Mutating a nanobody at its interface with a bacterial thioester hydrolase

The starting design is a 118-residue nanobody that lays its three binding loops across a beta sheet and a neighbouring helix of its target, a putative bacterial acyl-CoA thioester hydrolase. Every structure here, and every verdict on whether binding rises, falls or holds, is computed rather than measured.

The target sequence: MNTLLIQKREEISETRVAKMVFPSTTNHYDTLFGGEALKWMDEVAYIAATRFARKQVVTISTEQVDFKRPIPSGILVELVARVVKVGRTSLKVEVDIFLEELYSDKREKAITGAFNFVAIDENKKPTPIFDDEA

The starting nanobody: ELQLVESGGGLVQAGGSLTVSCAASGFTFSVYGMGWSRQAPGKERELVAYISGGGRTLYEDTVKGRFTISRDNAKNTLYLQMNSLKPEDTAMYYCARLVFDDGLRYYWGQGTQVTVSG

Predicted complex (target, then binder):
């Protein structure tokens, strides 16, 4: 396994998405925002995993997603997805959500979670991340 | 205990539509990828549709545009809407939860039969 290739793939696959939370979209508390946040994290993690592998990937499971506080309206969220573990056919992507005030430099990491992916071939079977690693 | 219970199968005419569903219990439904597999007589079981916890979907080429997988995480329920059904869609349809162990594995339900008459 080529360490330089892995480092390069990690760099180009890092994915950042900024979103604005508006009060008019929902008034449900942690459960609805928690479900929406999971959806956002899954999308950003999938993008990072796909950029890393350049293969079809499926999300197997999610780990350690804890929505300890409500996400207030009028706040900026930034999701950052990074590949943190590379197996033969698998990837782990860590996603952080940062909450950021619009009119100050106040920023905090509110949520972190991990997403497990497996690369699959045409027959829906696990396939190596790197083609040269048979 | 983990349970996956499929329902909604039946006999339908070619060109018709049918929805099958899967009630899940015994695990945190929302954090797992889910899918529908089918097995026709004399053939291997094949994954025809997949949906992540966050709602991202993948389809086998032969069902794209005709089948729609969806999930309701509040009700722990997985759905497969099947439109424009063909006799070759006749199969036992299984609800599947994806599991990463030493490779990609699945937990299966008992299945629900879909029969498409021409």
């Amino acid at each position: 396994m080529n360490t330089l290739l892995i480092q390069k793939r990690e760099e180009i696959s890092e994915t950042r998405v900024a979103k604005m939370v508006f009060p008019s979209t929902t008034n449900h508390y942690d459960t609805l925002f928690g479900g929406e946040a999971l959806k956002w994290m899954d999308e950003v993690a999938y993008i990072a995993a796909t950029r890393f592998a350049r293969k079809q990937v499926v999300t197997i499971s999610t780990e350690q997603v804890d929505f300890k506080r409500p996400i207030p309206s009028g706040i900026l969220v930034e999701l950052v997805a990074r590949v943190v573990k590379v197996g033969r056919t698998s990837l782990k992507v860590e996603v952080d959500i940062f909450l950021e005030e619009l009119y100050s430099d106040k920023r905090e990491k509110a949520i972190t979670g991990a997403f497990n992916f497996v690369a699959i071939d045409e027959n829906k079977k696990p396939t190596p991340i790197f083609d040269d690693e048979a | 205990e983990l349970q996956l219970v499929e329902s909604g199968g039946g006999l339908v005419q070619a060109g018709g539509s049918l929805t099958v569903s899967c009630a899940a219990s015994g695990f945190t439904f929302s954090v797992y990828g889910m899918g529908w597999s089918r097995q026709a007589p004399g053939k291997e079981r094949e994954l025809v549709a997949y949906i992540s916890g966050g709602g991202r979907t993948l389809y086998e080429d032969t069902v794209k545009g005709r089948f729609t997988i969806s999930r309701d995480n509040a009700k722990n329920t997985l759905y497969l809407q099947m439109n424009s059904l063909k006799p070759e869609d006749t199969a036992m349809y299984y609800c599947a939860r994806l599991v990463f162990d030493d490779g990609l594995r699945y937990y299966w339900g008992q299945g629900t039969q879909v029969t498409v008459s021409g």

Residues are numbered sequentially along each chain, not by an antibody scheme. In the nanobody's first loop, CDR1, V31 and G33 form backbone-to-backbone hydrogen bonds with target strand residues T62 and I60. In CDR2, Y50 rests on the target's V58, while S52 and R56 reach D42 on the helix. From CDR3, L98 and F100 cover the target's I60. Each variant below is made from, and compared with, the best design so far, the incumbent.

The predicted outcome for R56→H in CDR2, relative to the starting design, is a loss. The arginine forms a salt bridge with the target's D42 and lies against Y46. The histidine variant has no reliable bound structure, so we can only infer that a shorter, stiffer side chain fits this helix less well. R56 stays.

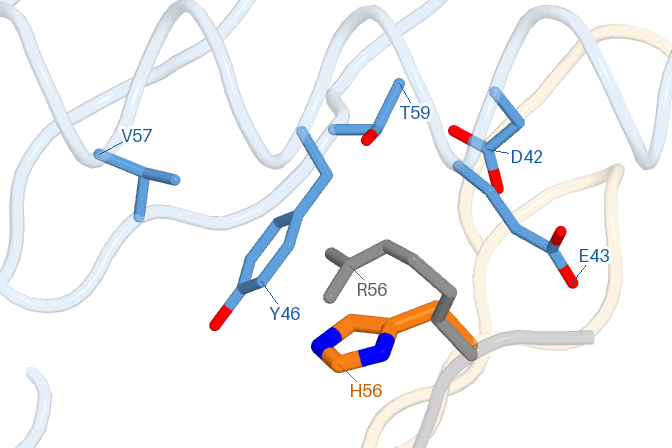
R56→H, with the old side chain in gray, the new one in orange, and target residues including D42, E43 and Y46 in blue. In every panel, a dashed line is a polar contact in that particular model; the text counts only contacts that most of the models share.

The nanobody bearing S52→R is predicted to bind worse than the incumbent. This small CDR2 serine hydrogen-bonds to the target's D42. Arginine could in principle pair with that acid, but the variant cannot be placed with confidence, perhaps because the long side chain lacks room. The serine is kept.

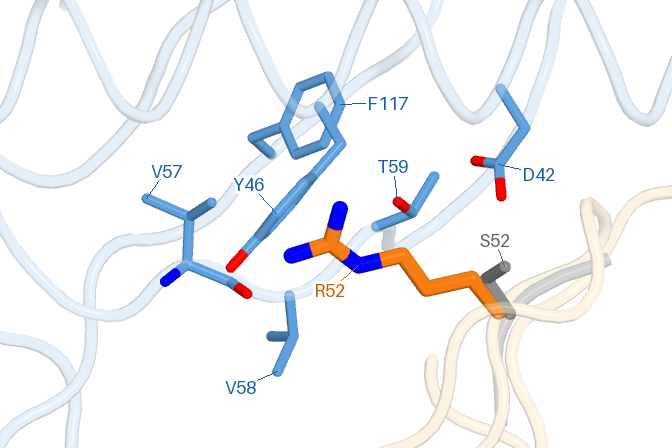
S52→R laid onto the earlier design's pose, near target residues D42, Y46 and T59.

The V31→I variant is modelled to engage the target about as strongly as the incumbent does. The CDR1 backbone bond to the target's T62 survives, although valine's packing against that residue is gone. A larger greasy side chain seems to offer nothing here, and the mutation is dropped.

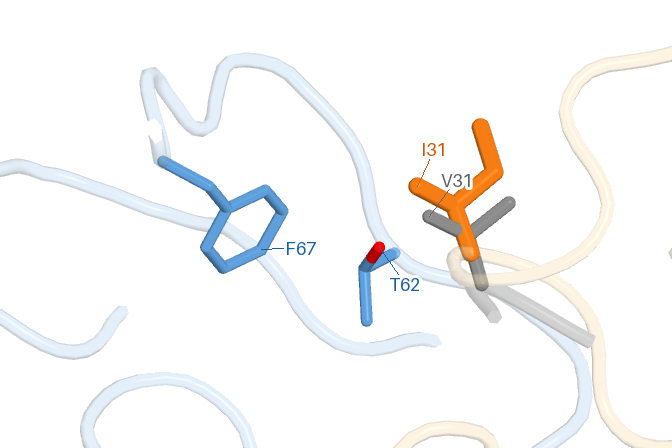
V31→I beside target residues T62 and F67.

For Y50→R, the computed result against the incumbent is a loss. The CDR2 tyrosine leans on the target's V58 and hydrogen-bonds to the backbone of T59. No dependable pose emerges with arginine, but a charge is plausibly a poor neighbour for the nonpolar V58. The incumbent stands.

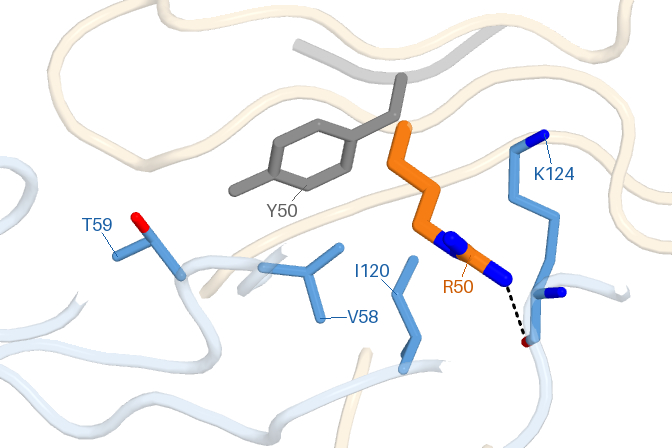
Y50→R with target residues V58, T59, I120 and K124.

With V31→N, the nanobody is predicted to stick better than the incumbent. Asparagine retains the backbone pairing with the target's T62 and replaces valine's packing with further hydrogen bonding to the same residue. Since isoleucine made no difference, the likely advantage is an amide that suits a polar threonine. This variant becomes the incumbent.

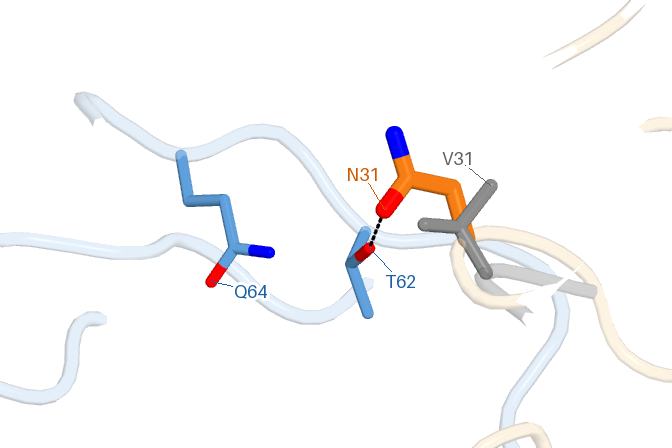
V31→N beside target residues T62 and Q64.

The S52→W variant is expected to engage the target far less strongly than the incumbent. Tryptophan removes the hydroxyl that bonds to the target's D42, and the resulting pose is too uncertain to read. Together with the arginine result, this suggests a tight space that excludes bulky side chains. S52 remains.

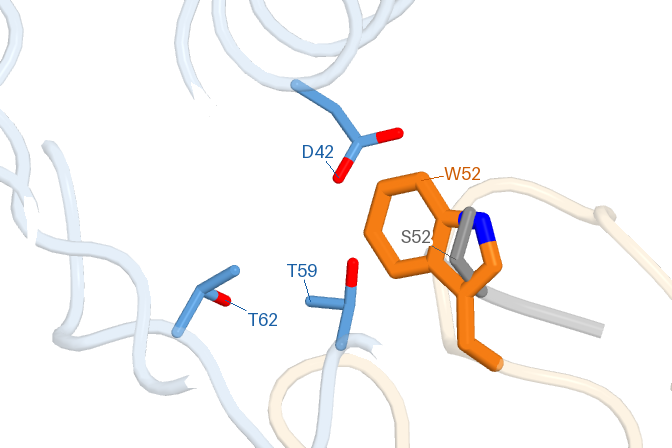
S52→W with target residues D42, T59 and T62.

The predicted outcome for G53→P, compared with the incumbent, is a large gain. Glycine at this CDR2 position only grazes the target's L38. Proline settles against L38, T59 and T62, spanning helix and strand, although the nanobody's F100 loses contact with the target's N116. The ring probably fills a gap, and its restricted backbone may also steady the loop. P53 joins N31 in the incumbent.

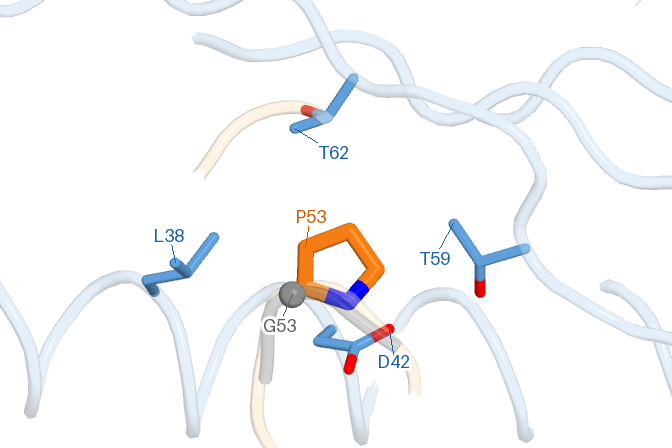
G53→P among target residues L38, D42, T59 and T62.

The nanobody carrying L98→R in CDR3 is computed to bind far worse than the incumbent. Arginine still touches the target's I60, as leucine does, but other contacts give way: the nanobody's F100 leaves target residues S90 and V118, and its L58 leaves the target's Q56. A charge on this hydrophobic patch appears to unsettle packing well beyond the mutated site. L98 is retained.

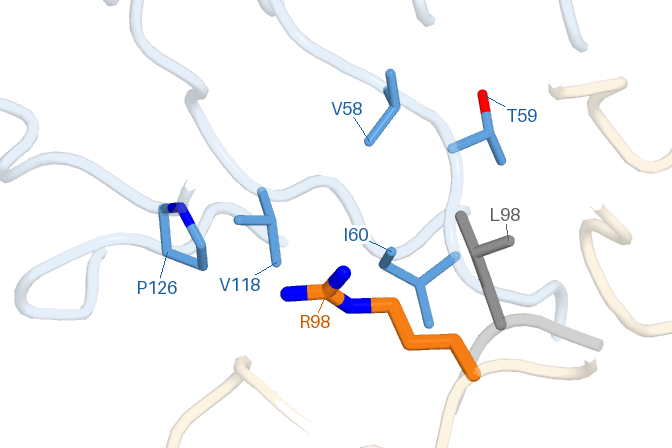
L98→R with target residues V58, I60, V118 and P126.

The G55→H variant is predicted to hold the target less strongly than the incumbent does. The CDR2 glycine only brushes the target's D42. Histidine reaches K39 on the same helix, but the nanobody's P53 comes away from the target's L38. That looks like an unfavorable trade, possibly caused by a shift in the loop, and glycine stays.

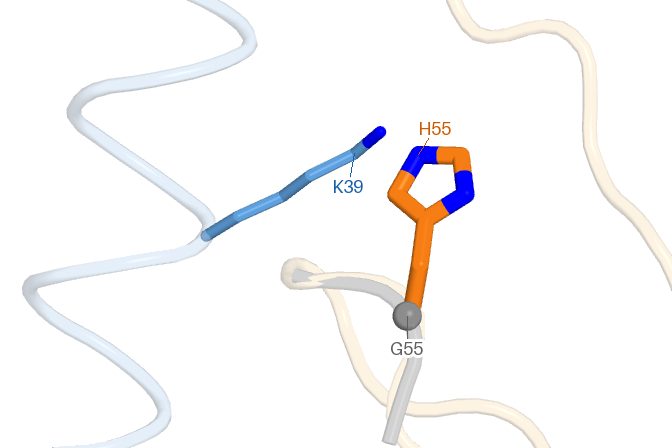
G55→H beside target residue K39.

Set against the incumbent, R105→S is a wash in predicted binding. Neither arginine nor serine makes a lasting contact with the target from this CDR3 position, which fits the lack of effect. The mutation is not carried forward.

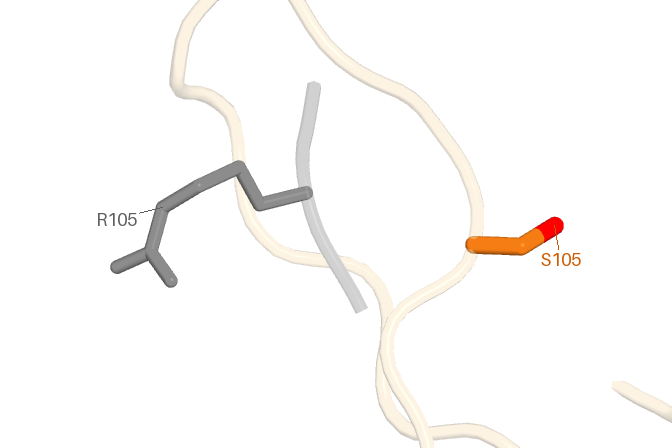
R105→S, with the old binder laid onto the new pose and no target residue close enough to draw.

The nanobody bearing Y50→L is modelled to stick better than the incumbent. Leucine keeps the contact with the target's V58 and gives up tyrosine's hydrogen bond to the T59 backbone. New packing appears elsewhere, as the nanobody's S52, R56 and F100 meet the target's T59, E43 and N116, respectively. A compact nonpolar residue may let the surfaces seat more closely, which would also fit arginine's poor showing here. L50 enters the incumbent.

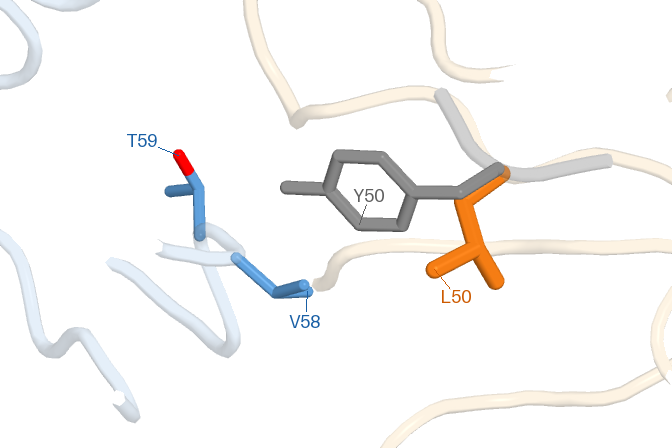
Y50→L beside target residues V58 and T59.

The P53→Q variant is computed to engage the target far less strongly than the incumbent. Glutamine lies against the target's S61 and T62 but abandons L38 and T59. The nanobody's N31, R56 and F100 also lose their respective packing on the target's T62, E43 and V118. With both glycine and glutamine well behind proline, the ring's shape or rigidity seems to matter more than added bulk. P53 stays.

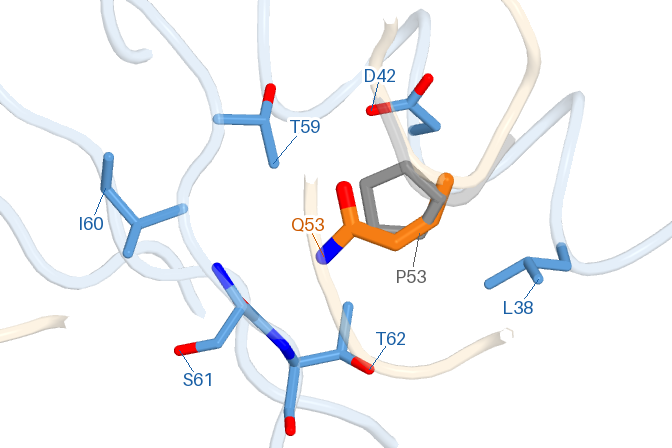
P53→Q among target residues L38, T59, S61 and T62.

For V99→M, the predicted outcome is a draw with the incumbent. Although this CDR3 position sits between L98 and F100, both valine and methionine merely skim the target's I60. The longer side chain finds nothing new to hold, so the incumbent is unchanged.

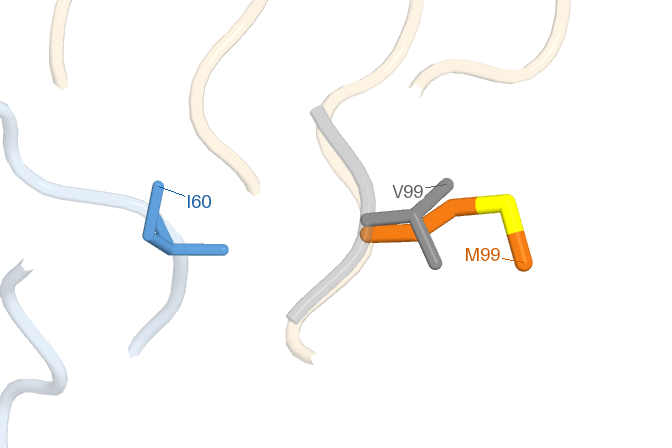
V99→M beside target residue I60.

With G54→Q, the nanobody is expected to bind worse than the incumbent. The backbone of this CDR2 glycine hydrogen-bonds to the target's D42, whereas glutamine rests against L38 and D42. Elsewhere, the nanobody's N31 swaps packing for a hydrogen bond at the target's T62, and its P53 and D102 pick up contacts with the target's S61 and G87. However, its S52 loses the bond to D42, and its R56 parts from the target's E43. The lost hydrogen bonding around D42 probably outweighs the additions. G54 is kept.

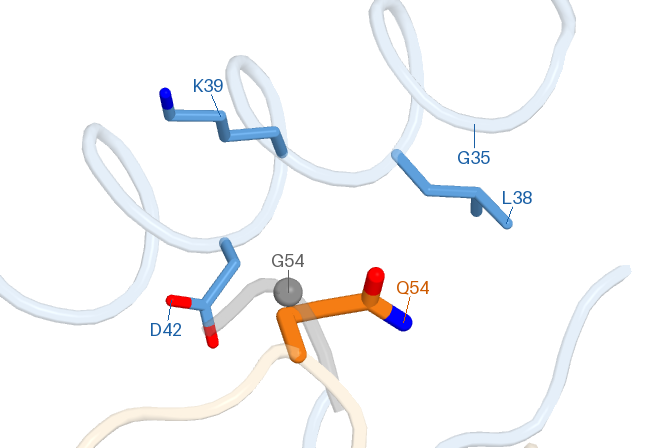
G54→Q with target residues G35, L38, K39 and D42.

The R56→M variant is predicted to engage the target about as strongly as the incumbent. Methionine gives up the salt bridge to the target's D42 and a hydrogen bond to T59, yet it lies along D42, E43 and Y46. The charge therefore looks dispensable in this design. Histidine's loss, though seen in an earlier background, suggests that a long, flexible side chain is what counts. The incumbent keeps R56.

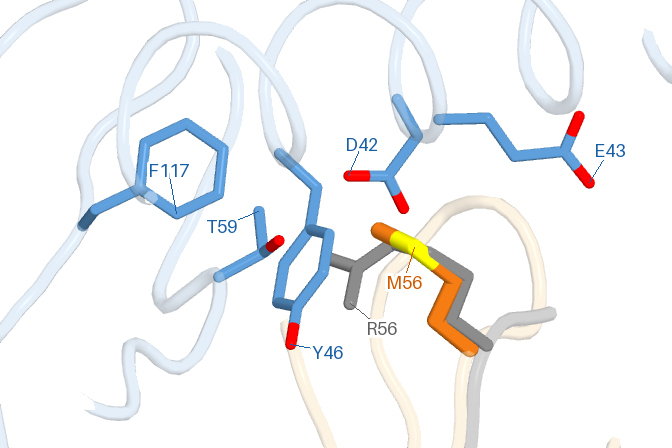
R56→M with target residues D42, E43, Y46 and T59.

The computed outcome for F100→Y, relative to the incumbent, is a wash. Both CDR3 rings cover the target's I60, S90 and V118. Tyrosine adds a hydrogen bond to S90 but loses the contact with N116, and these changes may simply cancel. F100 remains.

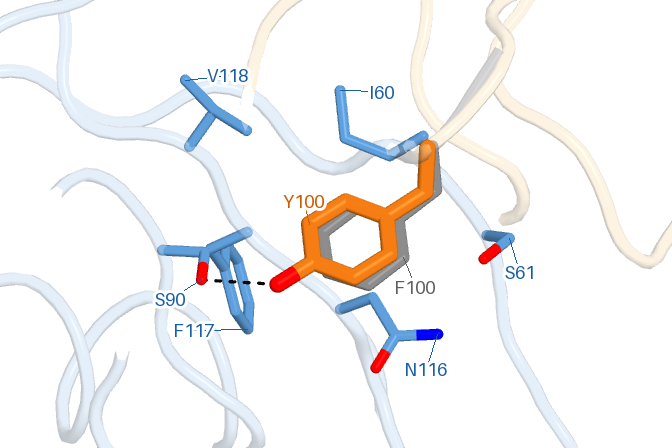
F100→Y among target residues I60, S90, N116 and V118.

The best design overall carries V31→N, Y50→L and G53→P. Its interface is modelled with confidence, and it is predicted to bind far better than the start.

Its sequence: ELQLVESGGGLVQAGGSLTVSCAASGFTFSNYGMGWSRQAPGKERELVALISPGGRTLYEDTVKGRFTISRDNAKNTLYLQMNSLKPEDTAMYYCARLVFDDGLRYYWGQGTQVTVSG

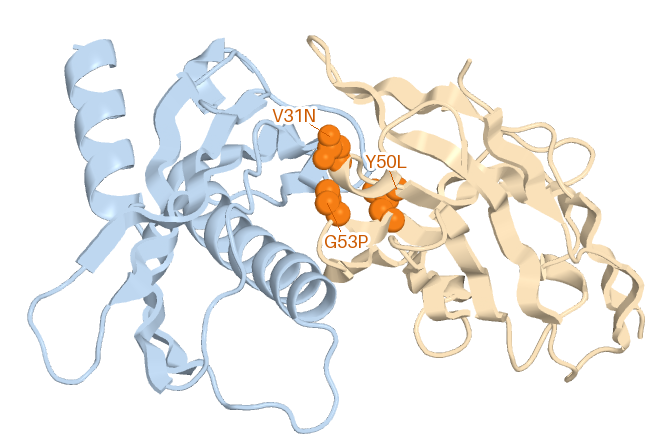
The whole final complex, with the target in pale blue, the nanobody in pale orange, and the side chains that differ from the start as orange spheres.

Against this target, the predictions favor a binder that pairs its CDR1 backbone with the strand at I60 and T62. Asparagine is the preferred residue of those tried at nanobody position 31, although its extra hydrogen bonding does not appear in every model, including the final one. In CDR3, they favor leucine at 98 and an aromatic ring, phenylalanine or tyrosine, at 100 to cover the target's hydrophobic patch around I60 and V118. Nanobody positions 99 and 105 are indifferent to the mutations tried.

The closest fit appears to be needed in CDR2, where the target's strand meets its helix. Here the predictions favor a compact hydrophobe at 50, a small hydrogen-bonding serine at 52, proline at 53, glycines at 54 and 55, and a long side chain such as arginine or methionine at 56. They weigh against arginine at 50 or 98, histidine at 56, and bulky replacements from 52 to 55, even when those make new contacts of their own.